Nanobody design against a Microvirga nitrate reductase

Target, nitrate reductase from Microvirga (possibly one domain of it): MLQWWRERRSQAEERAILIAEIKPRIRTAFGLGETDTVAVNEIACPDPGCPDIETVILIMRPGQKTQAVKIALPLAKVSGSDLAQAAARSSSLTHAESNGALPNP

Starting nanobody, numbered sequentially rather than by an antibody scheme: QVQLQESGGGLVQAGSSLRLACAATGSSSTLNVMGWYRQAPGKQRGMVAIIWIDGATHYADSVKGRFTISRDNAKNTVYLQMNSLKPEDTATYYCHAMELVDVSRGVYEDEYWGQGTQVTVSS

The two are predicted to dock like this:
């Protein structure tokens, strides 16, 4: 009885625990400050024939476009190396956008 | 080609409630994330609440316990129930949606914004 309840409860709670654990690691990897918001979830891969689950990280900085970062792994399998690589890739994309999006009226 | 249409804004007294709705139309397929942002005069646009397609939600600290986001996936519509409104909630509220597309062929996402609806809360 207790084991059955733990198993049912643990699916939702495991995801919440994983999200709570990964958020500080995301903040460190992306160099986020206290005013920045992180939201994390899993989504199904949208491609035909690709039923895999992917991790999506939303980074919401005040006054800026929402940054979406996708890791092609379920949340439970995301490592610190995966986060470091995602952060490095996002920094490269940010430089490209800055070079191409200069303000003029 | 997604278009977002907000409704439900207005002028109310502090302590009142309002419900915003935002319907998505167009040829777009799946809107993985929908949400509400707001911008008050002299402030930056900030997240109020988001809701994932699976129903998971996230709220700004300033609105937790007062605002509830929900969505109807069949209608591609997101709602924001705003209770116990305060003058500091006065802002233009913008509907937001994201299409999170295939990373196996490249990383891209499409982001859509509504035109905004004014919410004014008088003291």
């Amino acid at each position: 009885m207790l084991q059955w309840w733990r198993e049912r409860r643990s699916q939702a709670e495991e995801r919440a625990i994983l999200i709570a654990e990964i958020k500080p690691r995301i903040r460190t990897a992306f160099g986020l400050g206290e005013t920045d918001t992180v939201a994390v979830n899993e989504i199904a891969c949208p491609d035909p024939g690709c039923p895999d689950i992917e991790t999506v990280i939303l980074i919401m900085r005040p006054g800026q476009k929402t940054q979406a970062v996708k890791i092609a792994l379920p949340l439970a399998k995301v490592s610190g190396s995966d986060l470091a690589q995602a952060a490095a890739r996002s920094s490269s994309l940010t430089h490209a956008e800055s070079n191409g999006a200069l303000p003029n009226p | 080609q997604v278009q977002l249409q907000e409704s439900g804004g207005g002028l109310v007294q502090a302590g009142s409630s309002l419900r915003l709705a935002c319907a998505a139309t167009g040829s777009s397929s799946t809107l993985n994330v929908m949400g509400w942002y707001r911008q008050a005069p002299g402030k930056q646009r900030g997240m109020v609440a988001i809701i994932w397609i699976d129903g998971a939600t996230h709220y700004a600290d300033s609105v937790k316990g007062r605002f509830t986001i929900s969505r109807d996936n069949a209608k591609n519509t997101v709602y924001l129930q705003m209770n116990s409104l305060k003058p500091e909630d006065t802002a233009t509220y913008y509907c937001h949606a994201m299409e999170l597309v295939d990373v196996s062929r490249g990383v891209y996402e499409d982001e859509y914004w509504g035109q905004g609806t004014q919410v004014t809360v008088s003291s």

All structures and binding effects here come from computed models of the complex, and none has been measured.

Mutant 1. Threonine in place of the binder's Ser104 is expected to leave binding about as it is. Neither side chain makes steady contact with the target from this CDR3 position, so the extra methyl group has little to act on. The starting design remains the baseline.

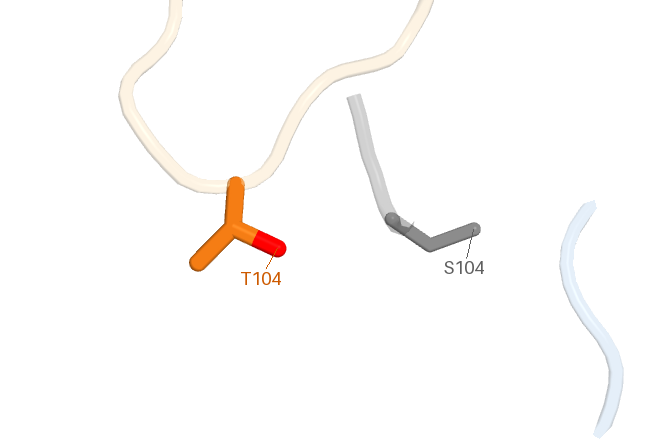
Threonine in place of Ser104, with the old side chain gray and the new one orange; target residues, blue in these close-ups, are too distant to appear. In every panel, a dashed line is a polar contact in that particular model; the text follows the consensus of the predictions, so the two can differ.

Mutant 2. With asparagine in place of Asp54 and valine in place of Ser104, affinity seemingly falls below the baseline's. In CDR2, Asn54 keeps the hydrogen bond to target Asn41 but, being neutral, loses the salt bridge to target Arg15. Val104 makes no steady contact, so the lost charge is the likelier cause, though the swaps are not separated.

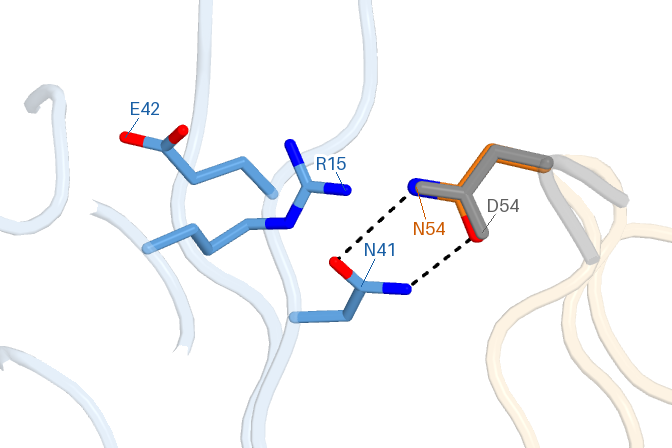
Asparagine in place of Asp54, with target Arg15, Asn41 and Glu42.

Mutant 3. Modeling suggests that, with lysine in place of Val101, the binder retains its affinity. Neither residue engages the target steadily from this part of CDR3, and the added charge finds no partner.

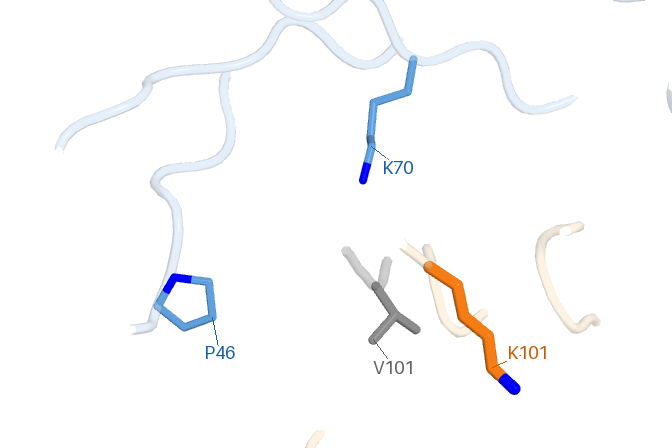
Lysine in place of Val101, with target Pro46 and Lys70.

Mutant 4. The binder with leucine in place of Val107 is predicted to outbind the baseline. Valine has no lasting contact, whereas the longer leucine reaches Val56, Ala68 and Lys70 on the target's strands, probably burying more nonpolar surface. Nearby in CDR3, Asp102 also settles against target Ile43 and Cys45. This mutant becomes the baseline.

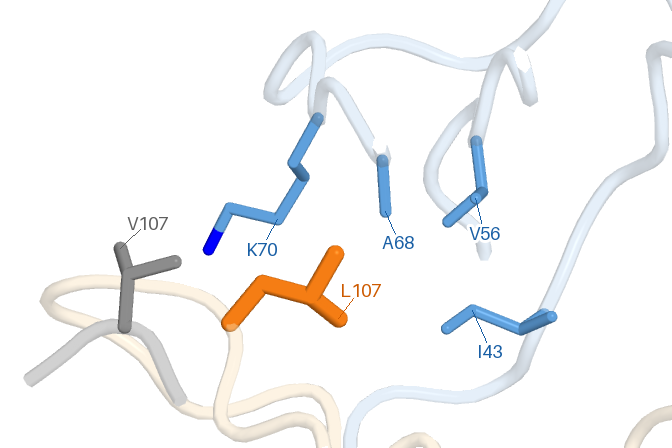
Leucine in place of Val107, with target Ile43, Val56, Ala68 and Lys70.

Mutant 5. Glycine in place of Asn32, proline in place of Val33 and aspartate in place of Gly106 are together expected to leave binding unchanged. In CDR1, proline preserves the contact with target Leu58, and glycine gives up only a glancing touch on target Ile43. Asp106 merely brushes target Lys70, losing Gly106's backbone hydrogen bond at no evident net cost.

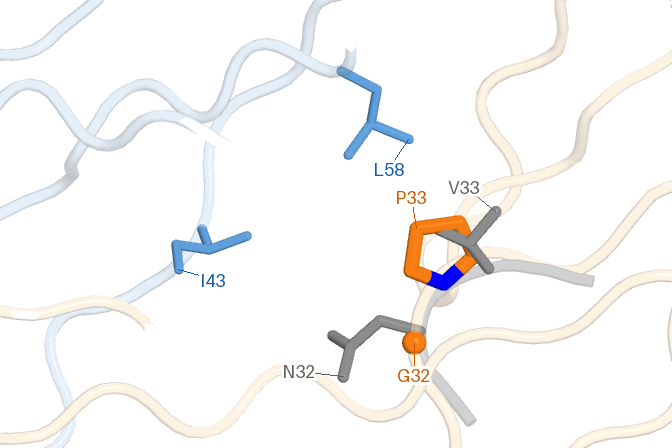
Proline in place of Val33 and glycine in place of Asn32, with target Ile43 and Leu58.

Mutant 6. Leucine in place of Asp54 seemingly lowers affinity relative to the baseline. Its nonpolar side chain cannot replace the hydrogen bond to target Asn41 and finds no other steady contact, which suggests a need for polarity here. The framework also loses its contacts with target Gly63.

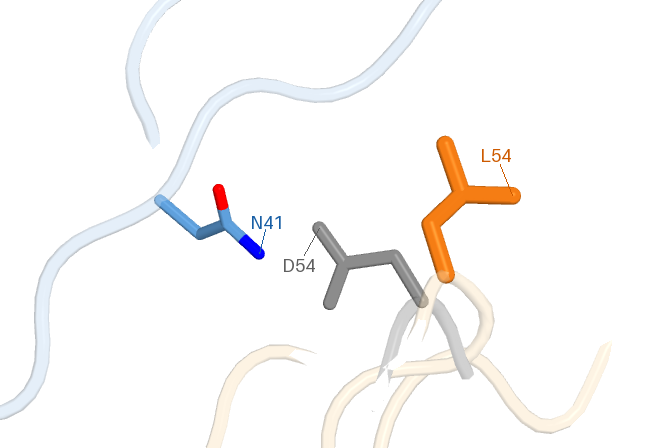
Leucine in place of Asp54, with target Asn41.

Mutant 7. With leucine in place of Val103 and glycine in place of Glu109, modeled affinity holds steady. Leu103 rests against target Lys70, where valine had a backbone hydrogen bond, and leaves target Asp47. Glu109 only grazes target Thr66 and Ala68, so removing its side chain probably sacrifices little.

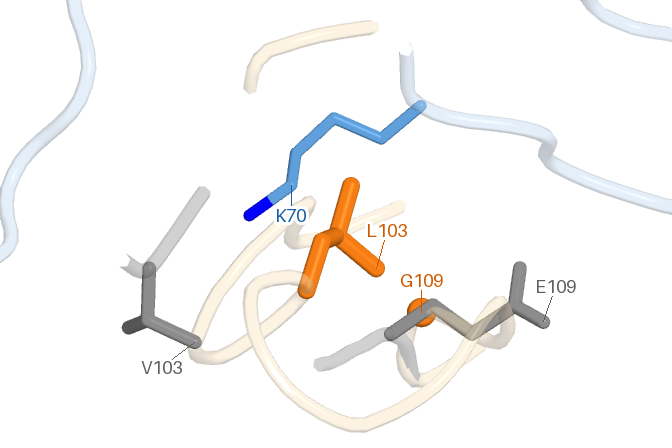
Leucine in place of Val103 and glycine in place of Glu109, with target Lys70.

Mutant 8. The binder with leucine in place of Trp52 and tyrosine in place of Asp102 is predicted to fall far short of the baseline. In the baseline, Trp52 covers target Ala39, Val40, Asn41, Val56 and Leu58, and Asp102 forms a salt bridge with target Lys70. The mutant yields no reliable docked structure, so the damage cannot be traced to either swap.

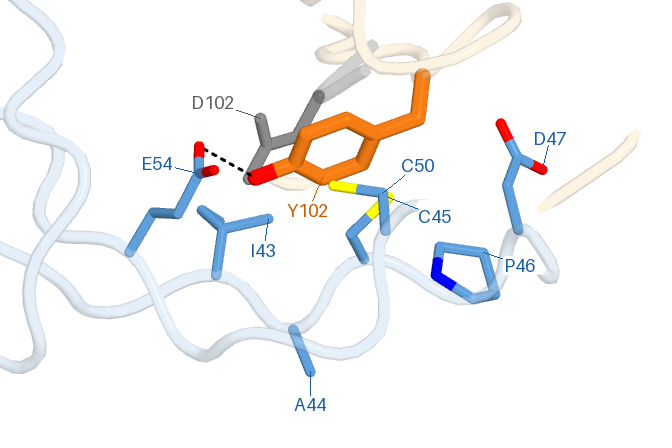
Tyrosine in place of Asp102, with target Ile43, Cys45, Pro46 and Glu54.

Mutant 9. Tyrosine in place of both Met98 and Asp102, with lysine in place of Ser104, is expected to weaken binding severely. Tyr98 adds contact with target Ala68, and Tyr102 trades the salt bridge to target Lys70 for a hydrogen bond to target Glu54. Lys104 loses the hydrogen bonds that serine now makes to target Asp47, and CDR3's backbone bonds to target Lys70 disappear. The added bulk may displace the loop, but no swap is isolated.

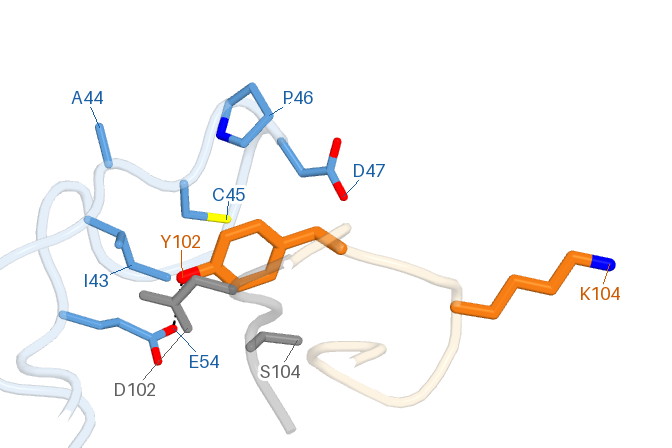
Tyrosine in place of Asp102 and lysine in place of Ser104, with target Ile43, Pro46, Asp47 and Glu54.

Mutant 10. With valine in place of Asn32, affinity is seemingly lower than the baseline's. Both residues only skim target Ile43, so local contacts do not explain the drop. The effect may be indirect, since the binder's Asp102 loses its hold on target Ile43, Cys45 and Lys70.

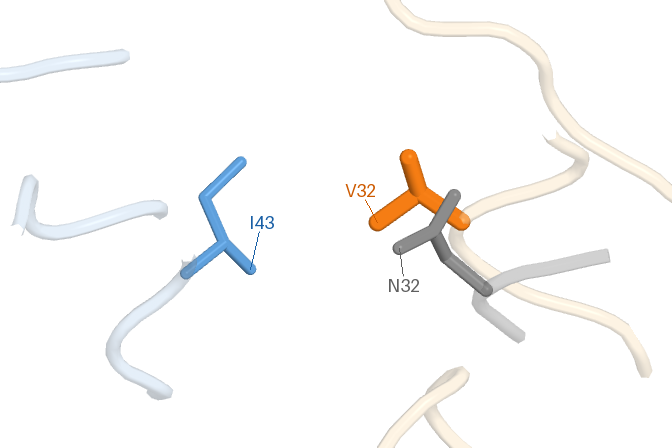
Valine in place of Asn32, with target Ile43.

Mutant 11. Modeling suggests that affinity is retained with phenylalanine in place of Ile50, tyrosine in place of Ser104 and lysine in place of Glu109. Phe50 keeps target Met60 and adds target Ala39, Tyr104 reaches target Gly49 and Cys50, and Lys109 hydrogen-bonds to the backbone of target Thr66. Lost contacts with target Leu58 and Gly63 may offset these gains.

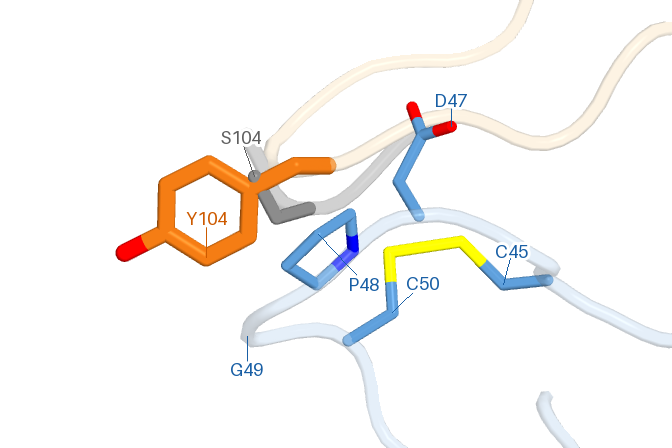
Tyrosine in place of Ser104, with target Asp47, Gly49 and Cys50.

Mutant 12. The binder with tyrosine in place of Ile50 and tryptophan in place of His58 is predicted to underperform the baseline badly. In the baseline's CDR2, Ile50 lies against target Met60, and His58 meets target Thr37 and hydrogen-bonds to target Lys23. Two larger side chains may crowd this patch, but the mutant has no trustworthy placement to confirm that.

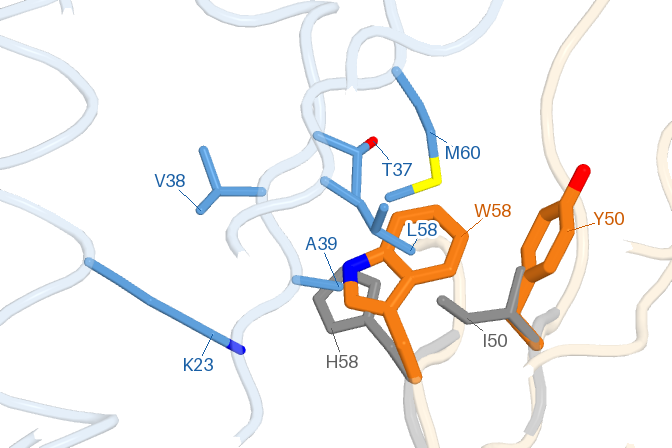
Tryptophan in place of His58 and tyrosine in place of Ile50, with target Lys23, Thr37, Ala39 and Met60.

Mutant 13. Phenylalanine in place of Trp52, isoleucine in place of Ala56 and histidine in place of Asp102 are together expected to improve binding. Phe52 keeps tryptophan's contacts except for target Val56. Ile56 leans on target Arg15 and Asn41, where alanine scarcely reached the latter. His102 gives up the salt bridge to target Lys70 but replaces an acid-to-acid approach to target Glu54 with a hydrogen bond. Any of these could contribute, and all three enter the baseline.

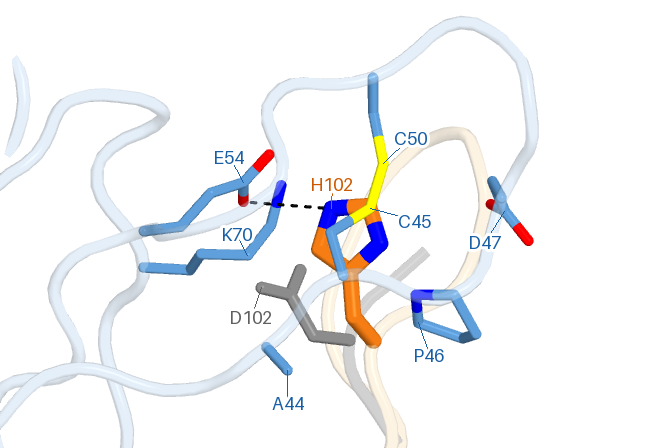
Histidine in place of Asp102, with target Cys45, Glu54 and Lys70.

Mutant 14. With phenylalanine in place of Leu100 and leucine in place of Glu109, affinity seemingly rises above the baseline's. Phe100 sits against target Ile43 and Val56, where leucine made only faint contacts. Leu109 extends glutamate's contact with target Ala68 to target Leu58 and Thr66. Fuller nonpolar coverage of the strands plausibly explains the gain, which comes despite His102 losing its bond to target Glu54. Both swaps are carried forward.

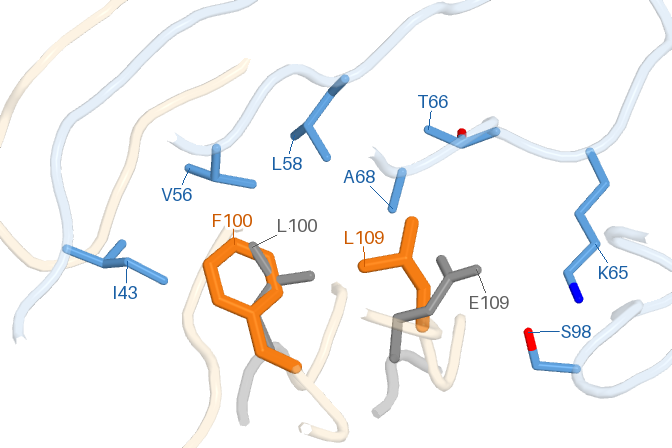
Leucine in place of Glu109 and phenylalanine in place of Leu100, with target Ile43, Val56, Leu58, Thr66 and Ala68.

Mutant 15. Modeling suggests that the binder loses affinity with glutamate in place of Asp54. The charge and the hydrogen bond to target Asn41 survive, but the salt bridge to target Arg15 does not. Since asparagine and leucine also appear in weaker mutants, the site probably needs aspartate's length as well as its charge.

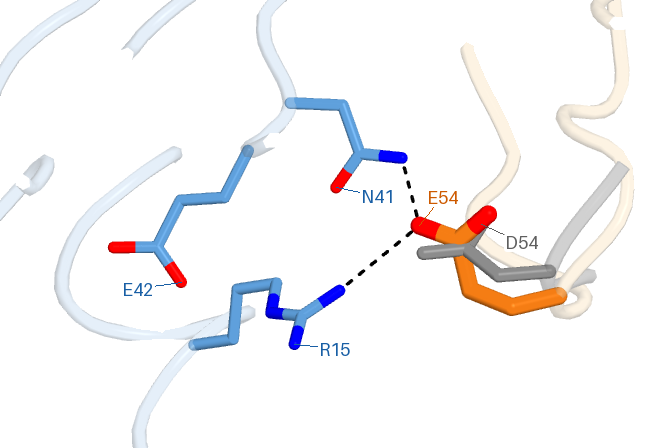
Glutamate in place of Asp54, with target Arg15, Asn41 and Glu42.

Mutant 16. The binder with isoleucine in place of Tyr108 is predicted to match the baseline. CDR3 loses a hydrogen bond to Glu97 on a target helix and gains nothing in return, so that bond appears dispensable.

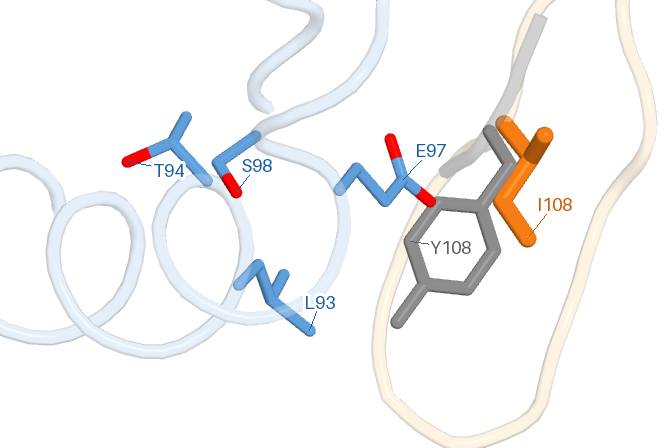
Isoleucine in place of Tyr108, with target Leu93, Thr94, Glu97 and Ser98.

Mutant 17. Glycine in place of Arg105 is expected to leave binding much as it is. It removes a CDR3 contact with target Arg89, a pairing of two positive side chains that probably offers little.

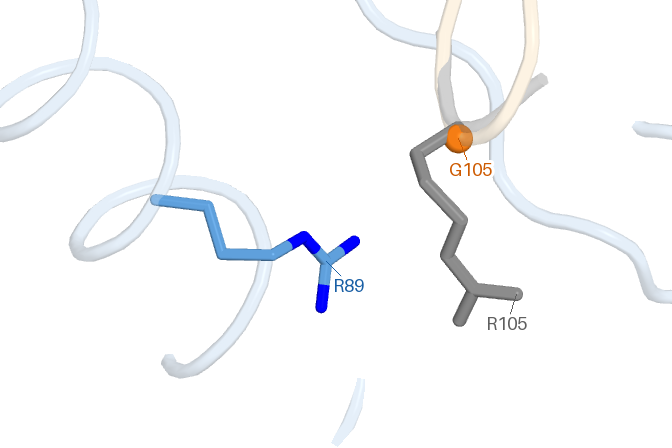
Glycine in place of Arg105, with target Arg89.

Mutant 18. With alanine in place of His58, affinity is seemingly the same as the baseline's. Alanine still touches target Ala39 but loses the hydrogen bonds to target Lys23 and the backbone of target Val40. New contacts, from Ile56 to target Ile19 and from framework Tyr37 to target Thr66, may compensate.

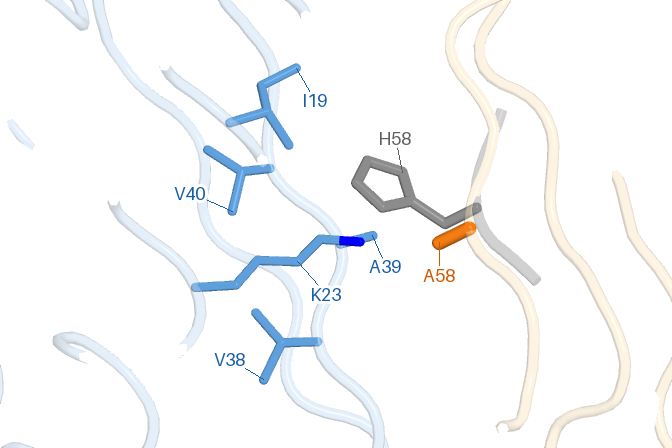
Alanine in place of His58, with target Ile19, Lys23, Ala39 and Val40.

The best design is mutant 14, which carries Phe52, Ile56, Phe100, His102, Leu107 and Leu109. Its interface is modeled with confidence, and it is predicted to bind far better than the starting nanobody.

Its sequence: QVQLQESGGGLVQAGSSLRLACAATGSSSTLNVMGWYRQAPGKQRGMVAIIFIDGITHYADSVKGRFTISRDNAKNTVYLQMNSLKPEDTATYYCHAMEFVHVSRGLYLDEYWGQGTQVTVSS

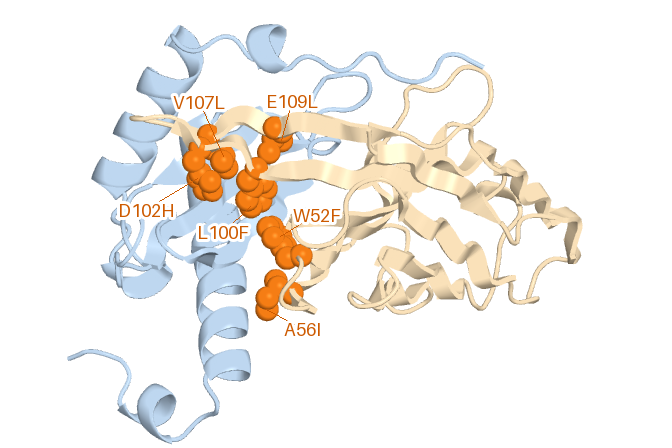
The final complex, with the target pale blue, the binder pale orange and the side chains that differ from the start as orange spheres.

The predictions favor nonpolar coverage of the target's strands. In CDR3, that means leucine at 107 against target Val56 and Ala68, the only gain traced to a single swap, along with Phe100 and Leu109 over target Ile43, Leu58 and Thr66. In CDR2, they favor an aromatic ring at 52 across target Ala39 to Asn41, isoleucine at 56, and aspartate at 54 facing target Arg15 and Asn41. Histidine suits binder position 102, near target Pro46 and Lys70, though it is never tested alone. Framework residues Tyr37, Gln44, Arg45, Met47, Tyr94 and Trp113 also touch the target, but no swap tests them.

The models argue against replacing Asp54, even with glutamate, and against valine at 32. Tyrosine at 102, leucine at 52 and the pairing of Tyr50 with Trp58 appear only in much weaker combined mutants and deserve caution. Binder positions 101, 104, 105 and 108 each tolerate a lone swap, as does 58 with alanine, so the predictions favor protecting the strand contacts and Asp54 ahead of these side chains.